The binder covers a patch of glutaredoxin made of helical surfaces and neighbouring loops, where hydrophobic side chains lie near several positively charged ones. The binder is a nanobody, numbered sequentially along its chain rather than by an antibody scheme. All structures and outcomes here are model predictions, and experiments might show otherwise.

Target: MSFLRTASKTDIKSNDVVLFMKGTPDAPMCGFSRATVQIMQVQGVDFDTKVNAYNVLEDPELRESIKEYSEWPTIPQVYIKGEFIGGCDILLNMHQSGDLEDLLVKNEIIPPEAEEEK

Starting binder: QVQLQESGGGLVQAGGSLRLSCAASGNTSSIKFMGWYRQAPGKEREFVAGIIGTLLLYADSVKGRFTISRDNAKNTVYLQMNSLKPEDTAVYYCAAEPSYRDDAYWGQGTQVTVSS

Backbone model:
């Protein structure tokens, strides 16, 4: 059973991208969280409109309960359209393979690259 | 257990250059992120630069002046600091983050002092 509070479960299910991280997107507090933010930014994700970020350093209960919920032992954790995608290592691998771009386009989080060419 | 040893700090005039090194030893195979933070007197520790895989990360205040690189054979990261300013004066800390825990390993710090 997950001890994750109902409000956090609702946010995960209701938002395009939910990011549990150390620090904030403007001021990440660890290397993995900073890399995750940069990867998503390079992919063209608009953090103002597409991302709900939670700073687990100011919420120790959330920090531990989100690990139980995802069955993933580290921060950061990325959810896209309610689905747990992974932490920094998973996103980095997907970024390098092109799978992350495909996932973001498929979920309408970023536009297809061809539409941005002119 | 991972140990980090910084070197290369010192006193330099504004506009000068320094190269910091951070050598990792111990159980280094799980280390994915290595990077640099700094702390000036009376300020909070702040991110400077880092490397994970082929991805390079820089704080805005150092972009264009600092370059991070890694020698995987030596488990060592380097921070080349050019065009140094008095505001770069701080203790510089090496950090290493393993993939299996959400804790980091830290070096003891090396002092960088930039005089006008």
């Amino acid at each position: 059973m997950s001890f994750l509070r109902t409000a956090s479960k609702t946010d995960i299910k209701s938002n395009d991208v939910v990011l549990f991280m150390k620090g904030t997107p403007d001021a990440p507090m660890c290397g993995f969280s900073r890399a995750t933010v940069q990867i998503m930014q390079v992919q063209g994700v608009d953090f103002d409109t597409k991302v709900n970020a939670y700073n687990v350093l100011e919420d120790p209960e959330l920090r531990e309960s989100i690990k139980e919920y995802s069955e993933w032992p580290t921060i950061p954790q990325v959810y896209i359209k309610g689905e747990f995608i992974g932490g920094c290592d998973i996103l980095l691998n997907m970024h390098q393979s092109g799978d992350l771009e495909d996932l973001l386009v498929k979920n309408e989080i970023i536009p297809p690259e061809a539409e941005e060419e002119k | 257990q991972v140990q980090l040893q910084e070197s290369g700090g010192g006193l330099v005039q504004a506009g000068g250059s320094l190269r910091l090194s951070c050598a990792a030893s111990g159980n280094t195979s799980s280390i994915k992120f290595m990077g640099w933070y700094r702390q000036a007197p009376g300020k909070e520790r702040e991110f400077v630069a880092g490397i994970i895989g082929t991805l390079l990360l820089y704080a805005d205040s150092v972009k264009g002046r600092f370059t991070i690189s890694r020698d995987n054979a030596k488990n060592t990261v380097y921070l080349q600091m050019n065009s140094l300013k008095p505001e770069d004066t701080a203790v510089y800390y090496c950090a290493a983050e393993p993939s299996y825990r959400d804790d980091a390993y830290w070096g003891q710090g090396t002092q960088v002092t930039v005089s006008s």

Each trial makes one swap in the binder and is compared with the template, the best design so far.

## Trial 1: D102V

Q: D102, in CDR3, forms salt bridges with target R63 and K67 and a hydrogen bond from its backbone to K22. Is D102V better, worse or a tie?

A: Predicted worse. Valine keeps no lasting contact, and binder E97 loses its hydrogen bond to the target's F32 backbone. This basic patch probably needs a negative partner.

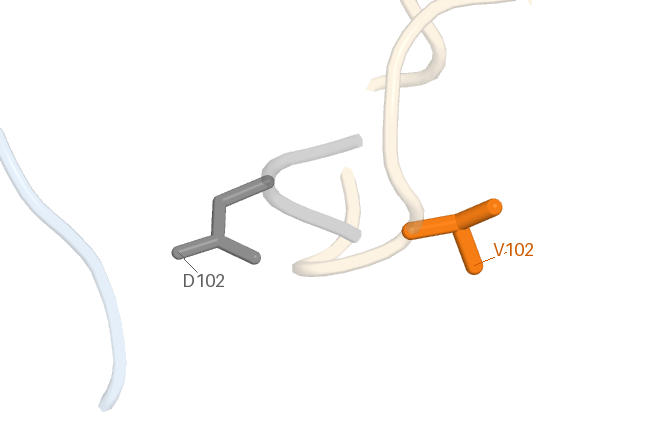
D102V with the old binder overlaid on the new pose, old side chain gray and new orange; target residues, blue in close-ups, are too distant to appear. The close-ups each come from a single predicted structure, whose polar contacts are dashed; the text goes by what most predictions agree on, which may be fewer bonds.

## Trial 2: R101Y

Q: R101, in CDR3, has no consistent contact with the target. How would a binder carrying R101Y fare?

A: Likely better, so R101Y enters the template. Tyrosine only grazes target T74, which explains little. Removing a positive charge near the basic patch may help.

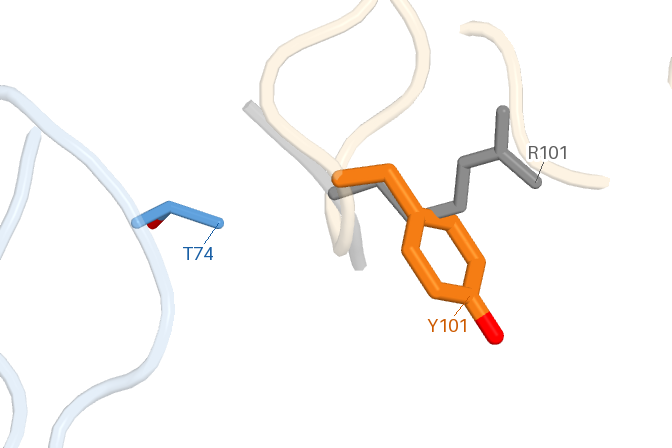
R101Y with target T74.

## Trial 3: L57S

Q: L57, in CDR2, rests against target R34, A35 and Q38. Does binding go down after L57S?

A: Yes, it is predicted to drop. Serine still meets R34 and hydrogen-bonds to Q38 but leaves A35, while binder L55 gains contact with Q38. These shifts do not clearly explain the drop.

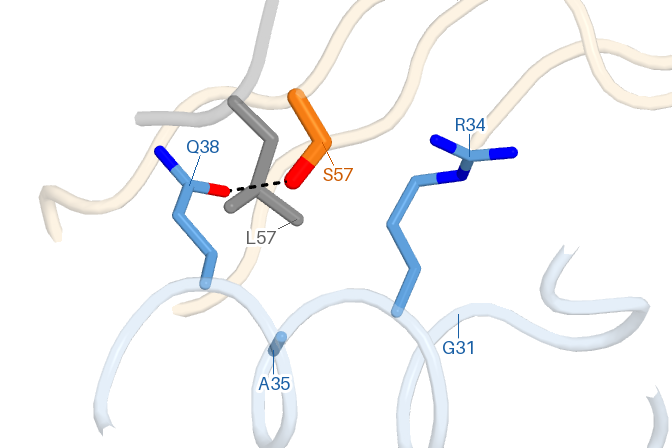
L57S with target G31, R34, A35 and Q38.

## Trial 4: E97L

Q: E97, in CDR3, lies against target C30 and F32 and hydrogen-bonds to the backbone of G31 and F32. Does E97L bind less well?

A: Yes, far less well in the prediction, which cannot place the binder reliably. Backbone NH groups at the start of a helix suit a carboxylate, and leucine's side chain cannot accept their hydrogen bonds.

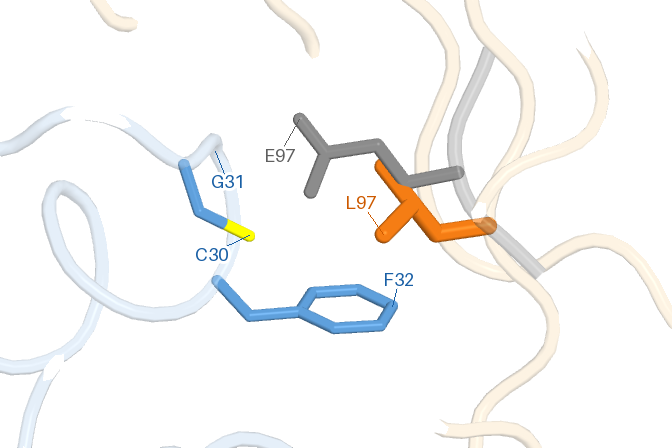
E97L with target C30, G31 and F32.

## Trial 5: P98V

Q: P98, in CDR3, only brushes target F32. Would you tag P98V better, worse or a tie?

A: Better, as modelled, and P98V joins R101Y in the template. Valine also just brushes F32. Elsewhere, binder E97 gains contact with target G31 and binder D103 pairs with R63, though binder L56 loses its backbone hydrogen bond to Q38. Removing proline's constraint may let the loop settle more favorably.

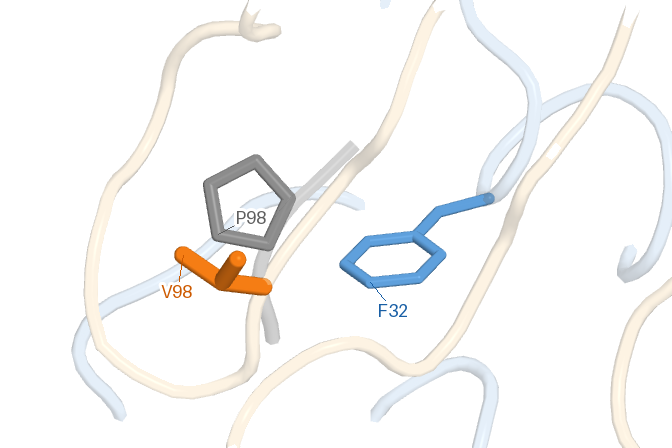
P98V with target F32.

## Trial 6: D102E

Q: D102 now forms salt bridges with target K22, R63 and K67, touches T74 and hydrogen-bonds to the I75 backbone, close to the like-charged E64. How would D102E fare?

A: Likely worse. Glutamate keeps the R63 and K67 bridges but loses the K22 bridge and the T74 and I75 contacts, although binder L56 regains its bond to Q38. The charge is unchanged, so the extra length probably spoils the fit.

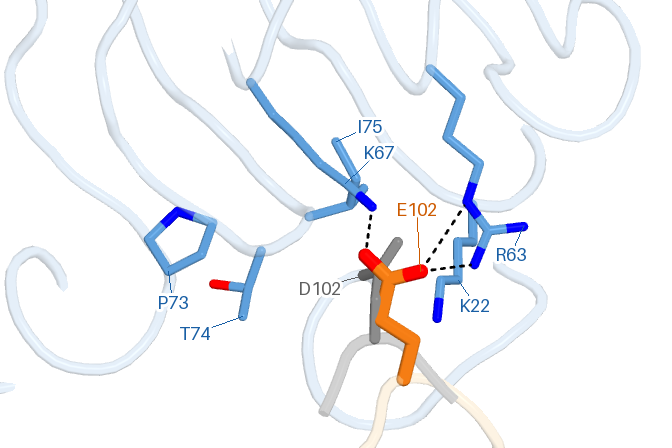
D102E with target K22, R63, K67, T74 and I75.

## Trial 7: E97S

Q: E97 sits against target C30, G31 and F32, bonding to the backbone of the last two. Does E97S bring binding down?

A: Yes, predicted binding falls sharply, and no dependable binding arrangement emerges. Serine can hydrogen-bond, but it probably lacks the reach and charge needed here.

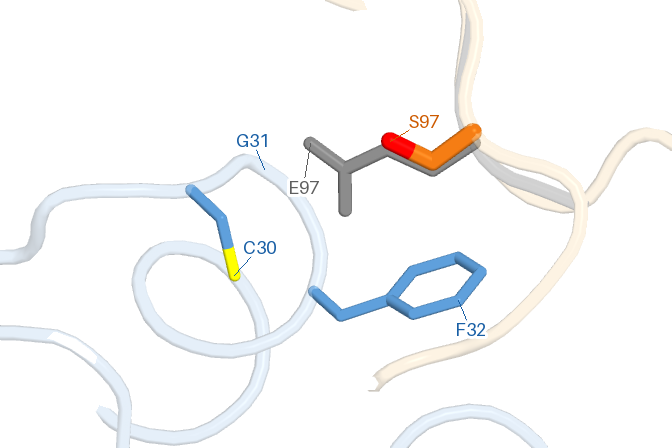
E97S overlaid on the earlier design's pose, with target C30, G31 and F32.

## Trial 8: E97R

Q: With E97 holding that same stretch of target backbone, does E97R bind less well than the template?

A: Yes, it is predicted to be far worse, and the binder's placement is uncertain. Arginine is long, but it is a positive hydrogen-bond donor where the target appears to need a negative acceptor.

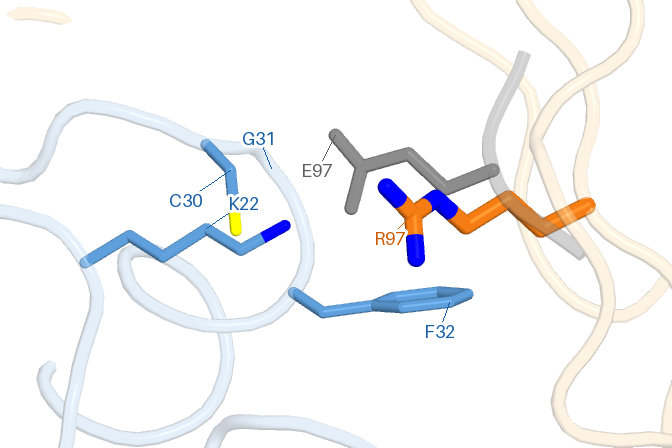
E97R with target K22, C30, G31 and F32.

## Trial 9: G53W

Q: G53, in CDR2, makes only glancing contact with target L92. Is G53W better, worse or a tie?

A: Far worse, by prediction. Tryptophan presses against target L92 and N93, while binder D103 loses its salt bridge with R63. The bulk may shift the binder, or the loop may depend on glycine's flexibility.

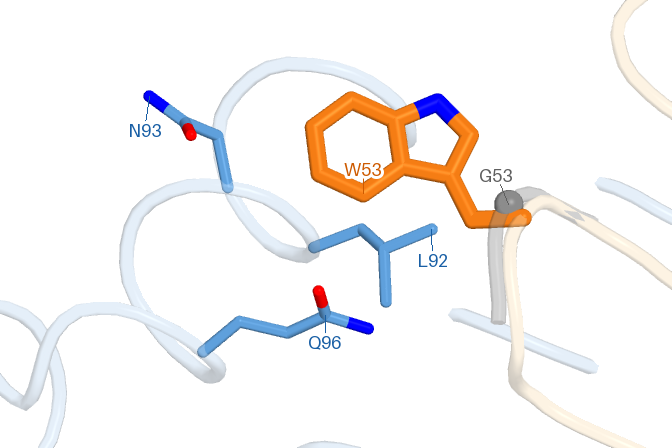
G53W with target L92, N93 and Q96.

## Trial 10: F33W

Q: F33, in CDR1, lies against target G31 and F32. Were the binder to carry F33W, how would it do?

A: Likely better, and the template takes F33W alongside R101Y and P98V. Tryptophan meets the same residues, and binder D102 gains contact with target I75. The broader ring plausibly covers the exposed glycine and neighbouring phenylalanine more fully.

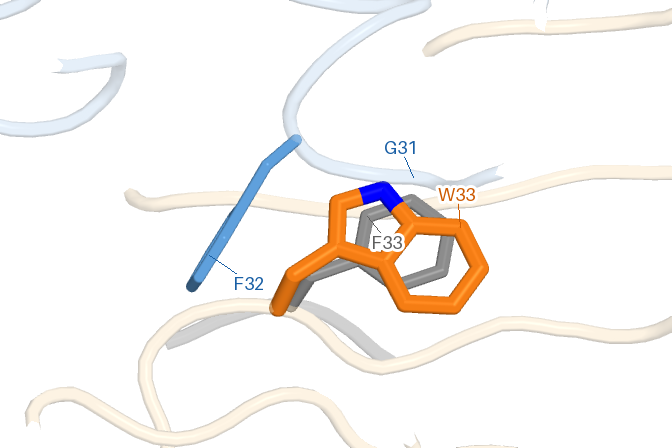
F33W with target G31 and F32.

## Trial 11: T54G

Q: T54, in CDR2, hydrogen-bonds to target Q96. Does binding drop with T54G?

A: No, it is expected to stay about level, and the template is unchanged. Glycine only skims Q96. The lost bond may be worth little because water can replace it.

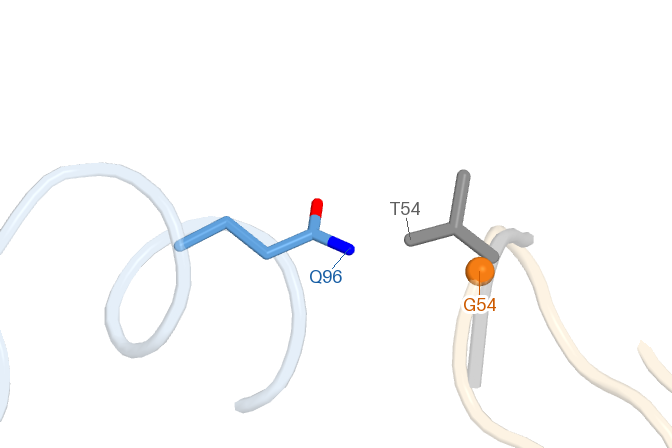
T54G with target Q96.

## Trial 12: D103E

Q: D103, in CDR3, now makes only faint contact with target K22 and R63. Does D103E bind less well?

A: No, about as well in the model, so D103 stays. Glutamate forms a salt bridge with R63, but binder D102 loses its K22 bridge and its hold on I75. Gain and loss seem to cancel.

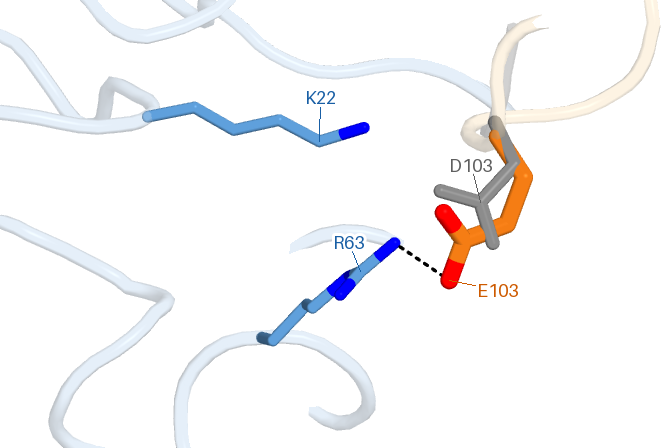
D103E with target K22 and R63.

## Trial 13: T54Y

Q: The template still has T54 bonded to target Q96. Which tag fits T54Y: better, worse or tie?

A: A predicted tie, so T54 remains. Tyrosine leans on target L92 and Q96, hydrogen-bonding to their backbones and to H95. Since glycine also ties, contacts at this position seem to add little.

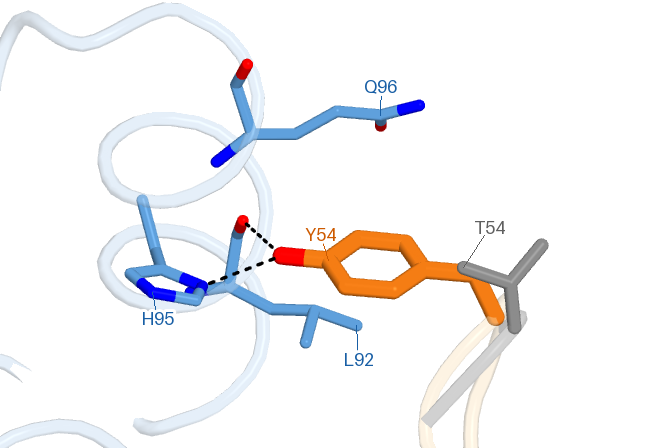
T54Y with target L92, H95 and Q96.

## Trial 14: D102L

Q: D102 bridges to target K22, R63 and K67 and nestles against T74 and I75. How would D102L compare with the template?

A: Likely far worse. Leucine makes just a fleeting contact with K22. It resembles aspartate in shape, so the missing charge and hydrogen bonds are the probable cause.

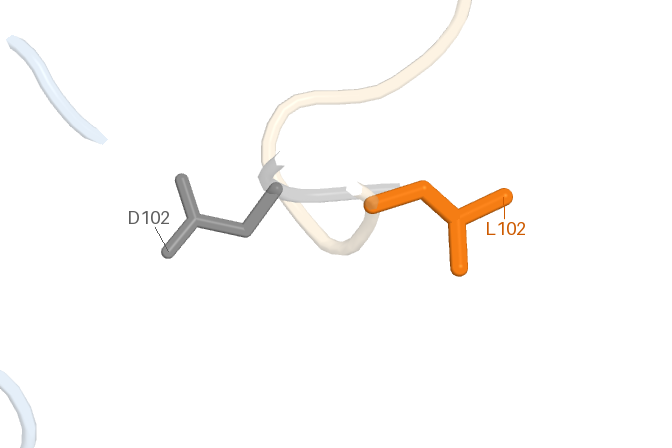
D102L with the old binder overlaid on the new pose; no target residue is near enough to draw.

## Trial 15: D102S

Q: Starting from those same D102 salt bridges and hydrogen bonds, does binding go down after D102S?

A: Yes, computed binding falls steeply. Serine forms no persistent contact with the target. A small polar group apparently cannot replace the carboxylate.

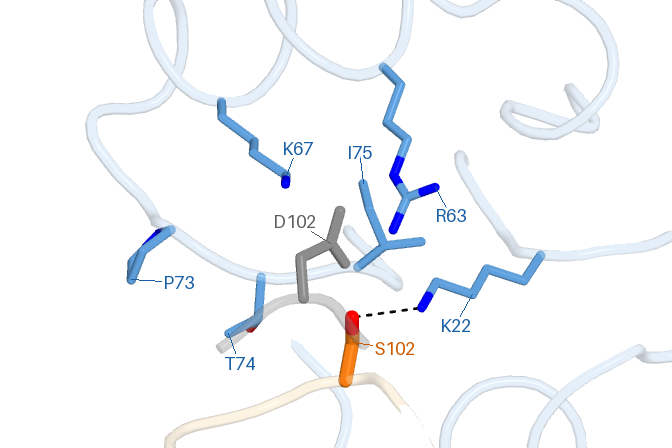
D102S with target K22, R63, K67, T74 and I75.

## Trial 16: L57D

Q: L57 still rests on target R34, A35 and Q38. Does L57D bind less well?

A: No, it is predicted to do about as well, and L57 stays. Aspartate touches only Q38, which also gains contact with binder L55 and a hydrogen bond from binder L56's backbone. These gains may compensate, though the contacts leave it unclear why aspartate is tolerated while serine is not.

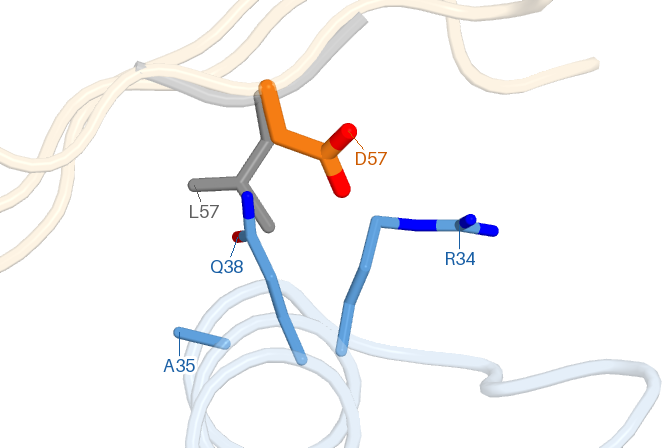
L57D with target R34, A35 and Q38.

## What the target wants

The best design carries F33W, P98V and R101Y. It is predicted to bind far better than the starting binder, with a confidently modelled interface.

Final binder: QVQLQESGGGLVQAGGSLRLSCAASGNTSSIKWMGWYRQAPGKEREFVAGIIGTLLLYADSVKGRFTISRDNAKNTVYLQMNSLKPEDTAVYYCAAEVSYYDDAYWGQGTQVTVSS

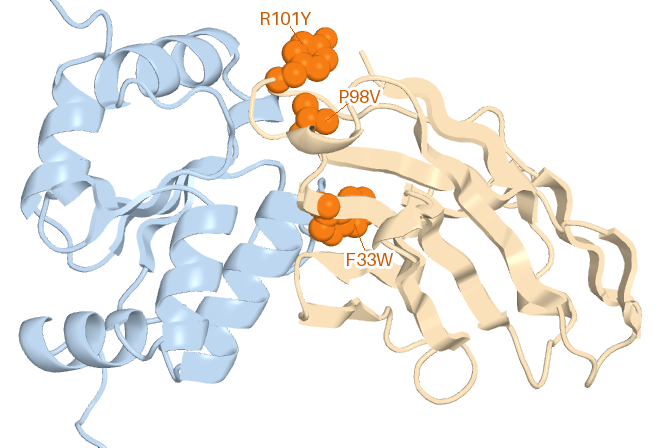
The final complex, with target pale blue, binder pale orange and the changed side chains as orange spheres.

The predictions favor two precisely placed acids in CDR3. Binder E97 holds the target's G31 and F32 backbone, while binder D102 engages K22, R63, K67 and the I75 backbone. Every replacement tried for either does worse, even glutamate at 102.

They also favor tryptophan at binder position 33, against target G31 and F32. Valine at 98 and tyrosine at 101 help despite little direct contact. Binder K32, F47, I52 and L55 supply further packing, but no trial tests them.

Binder position 54 tolerates small or large side chains, 103 takes either acid, and 57 takes leucine or aspartate. The predictions argue against serine at 57, tryptophan at 53 and, above all, giving up the carboxylate at 97 or 102.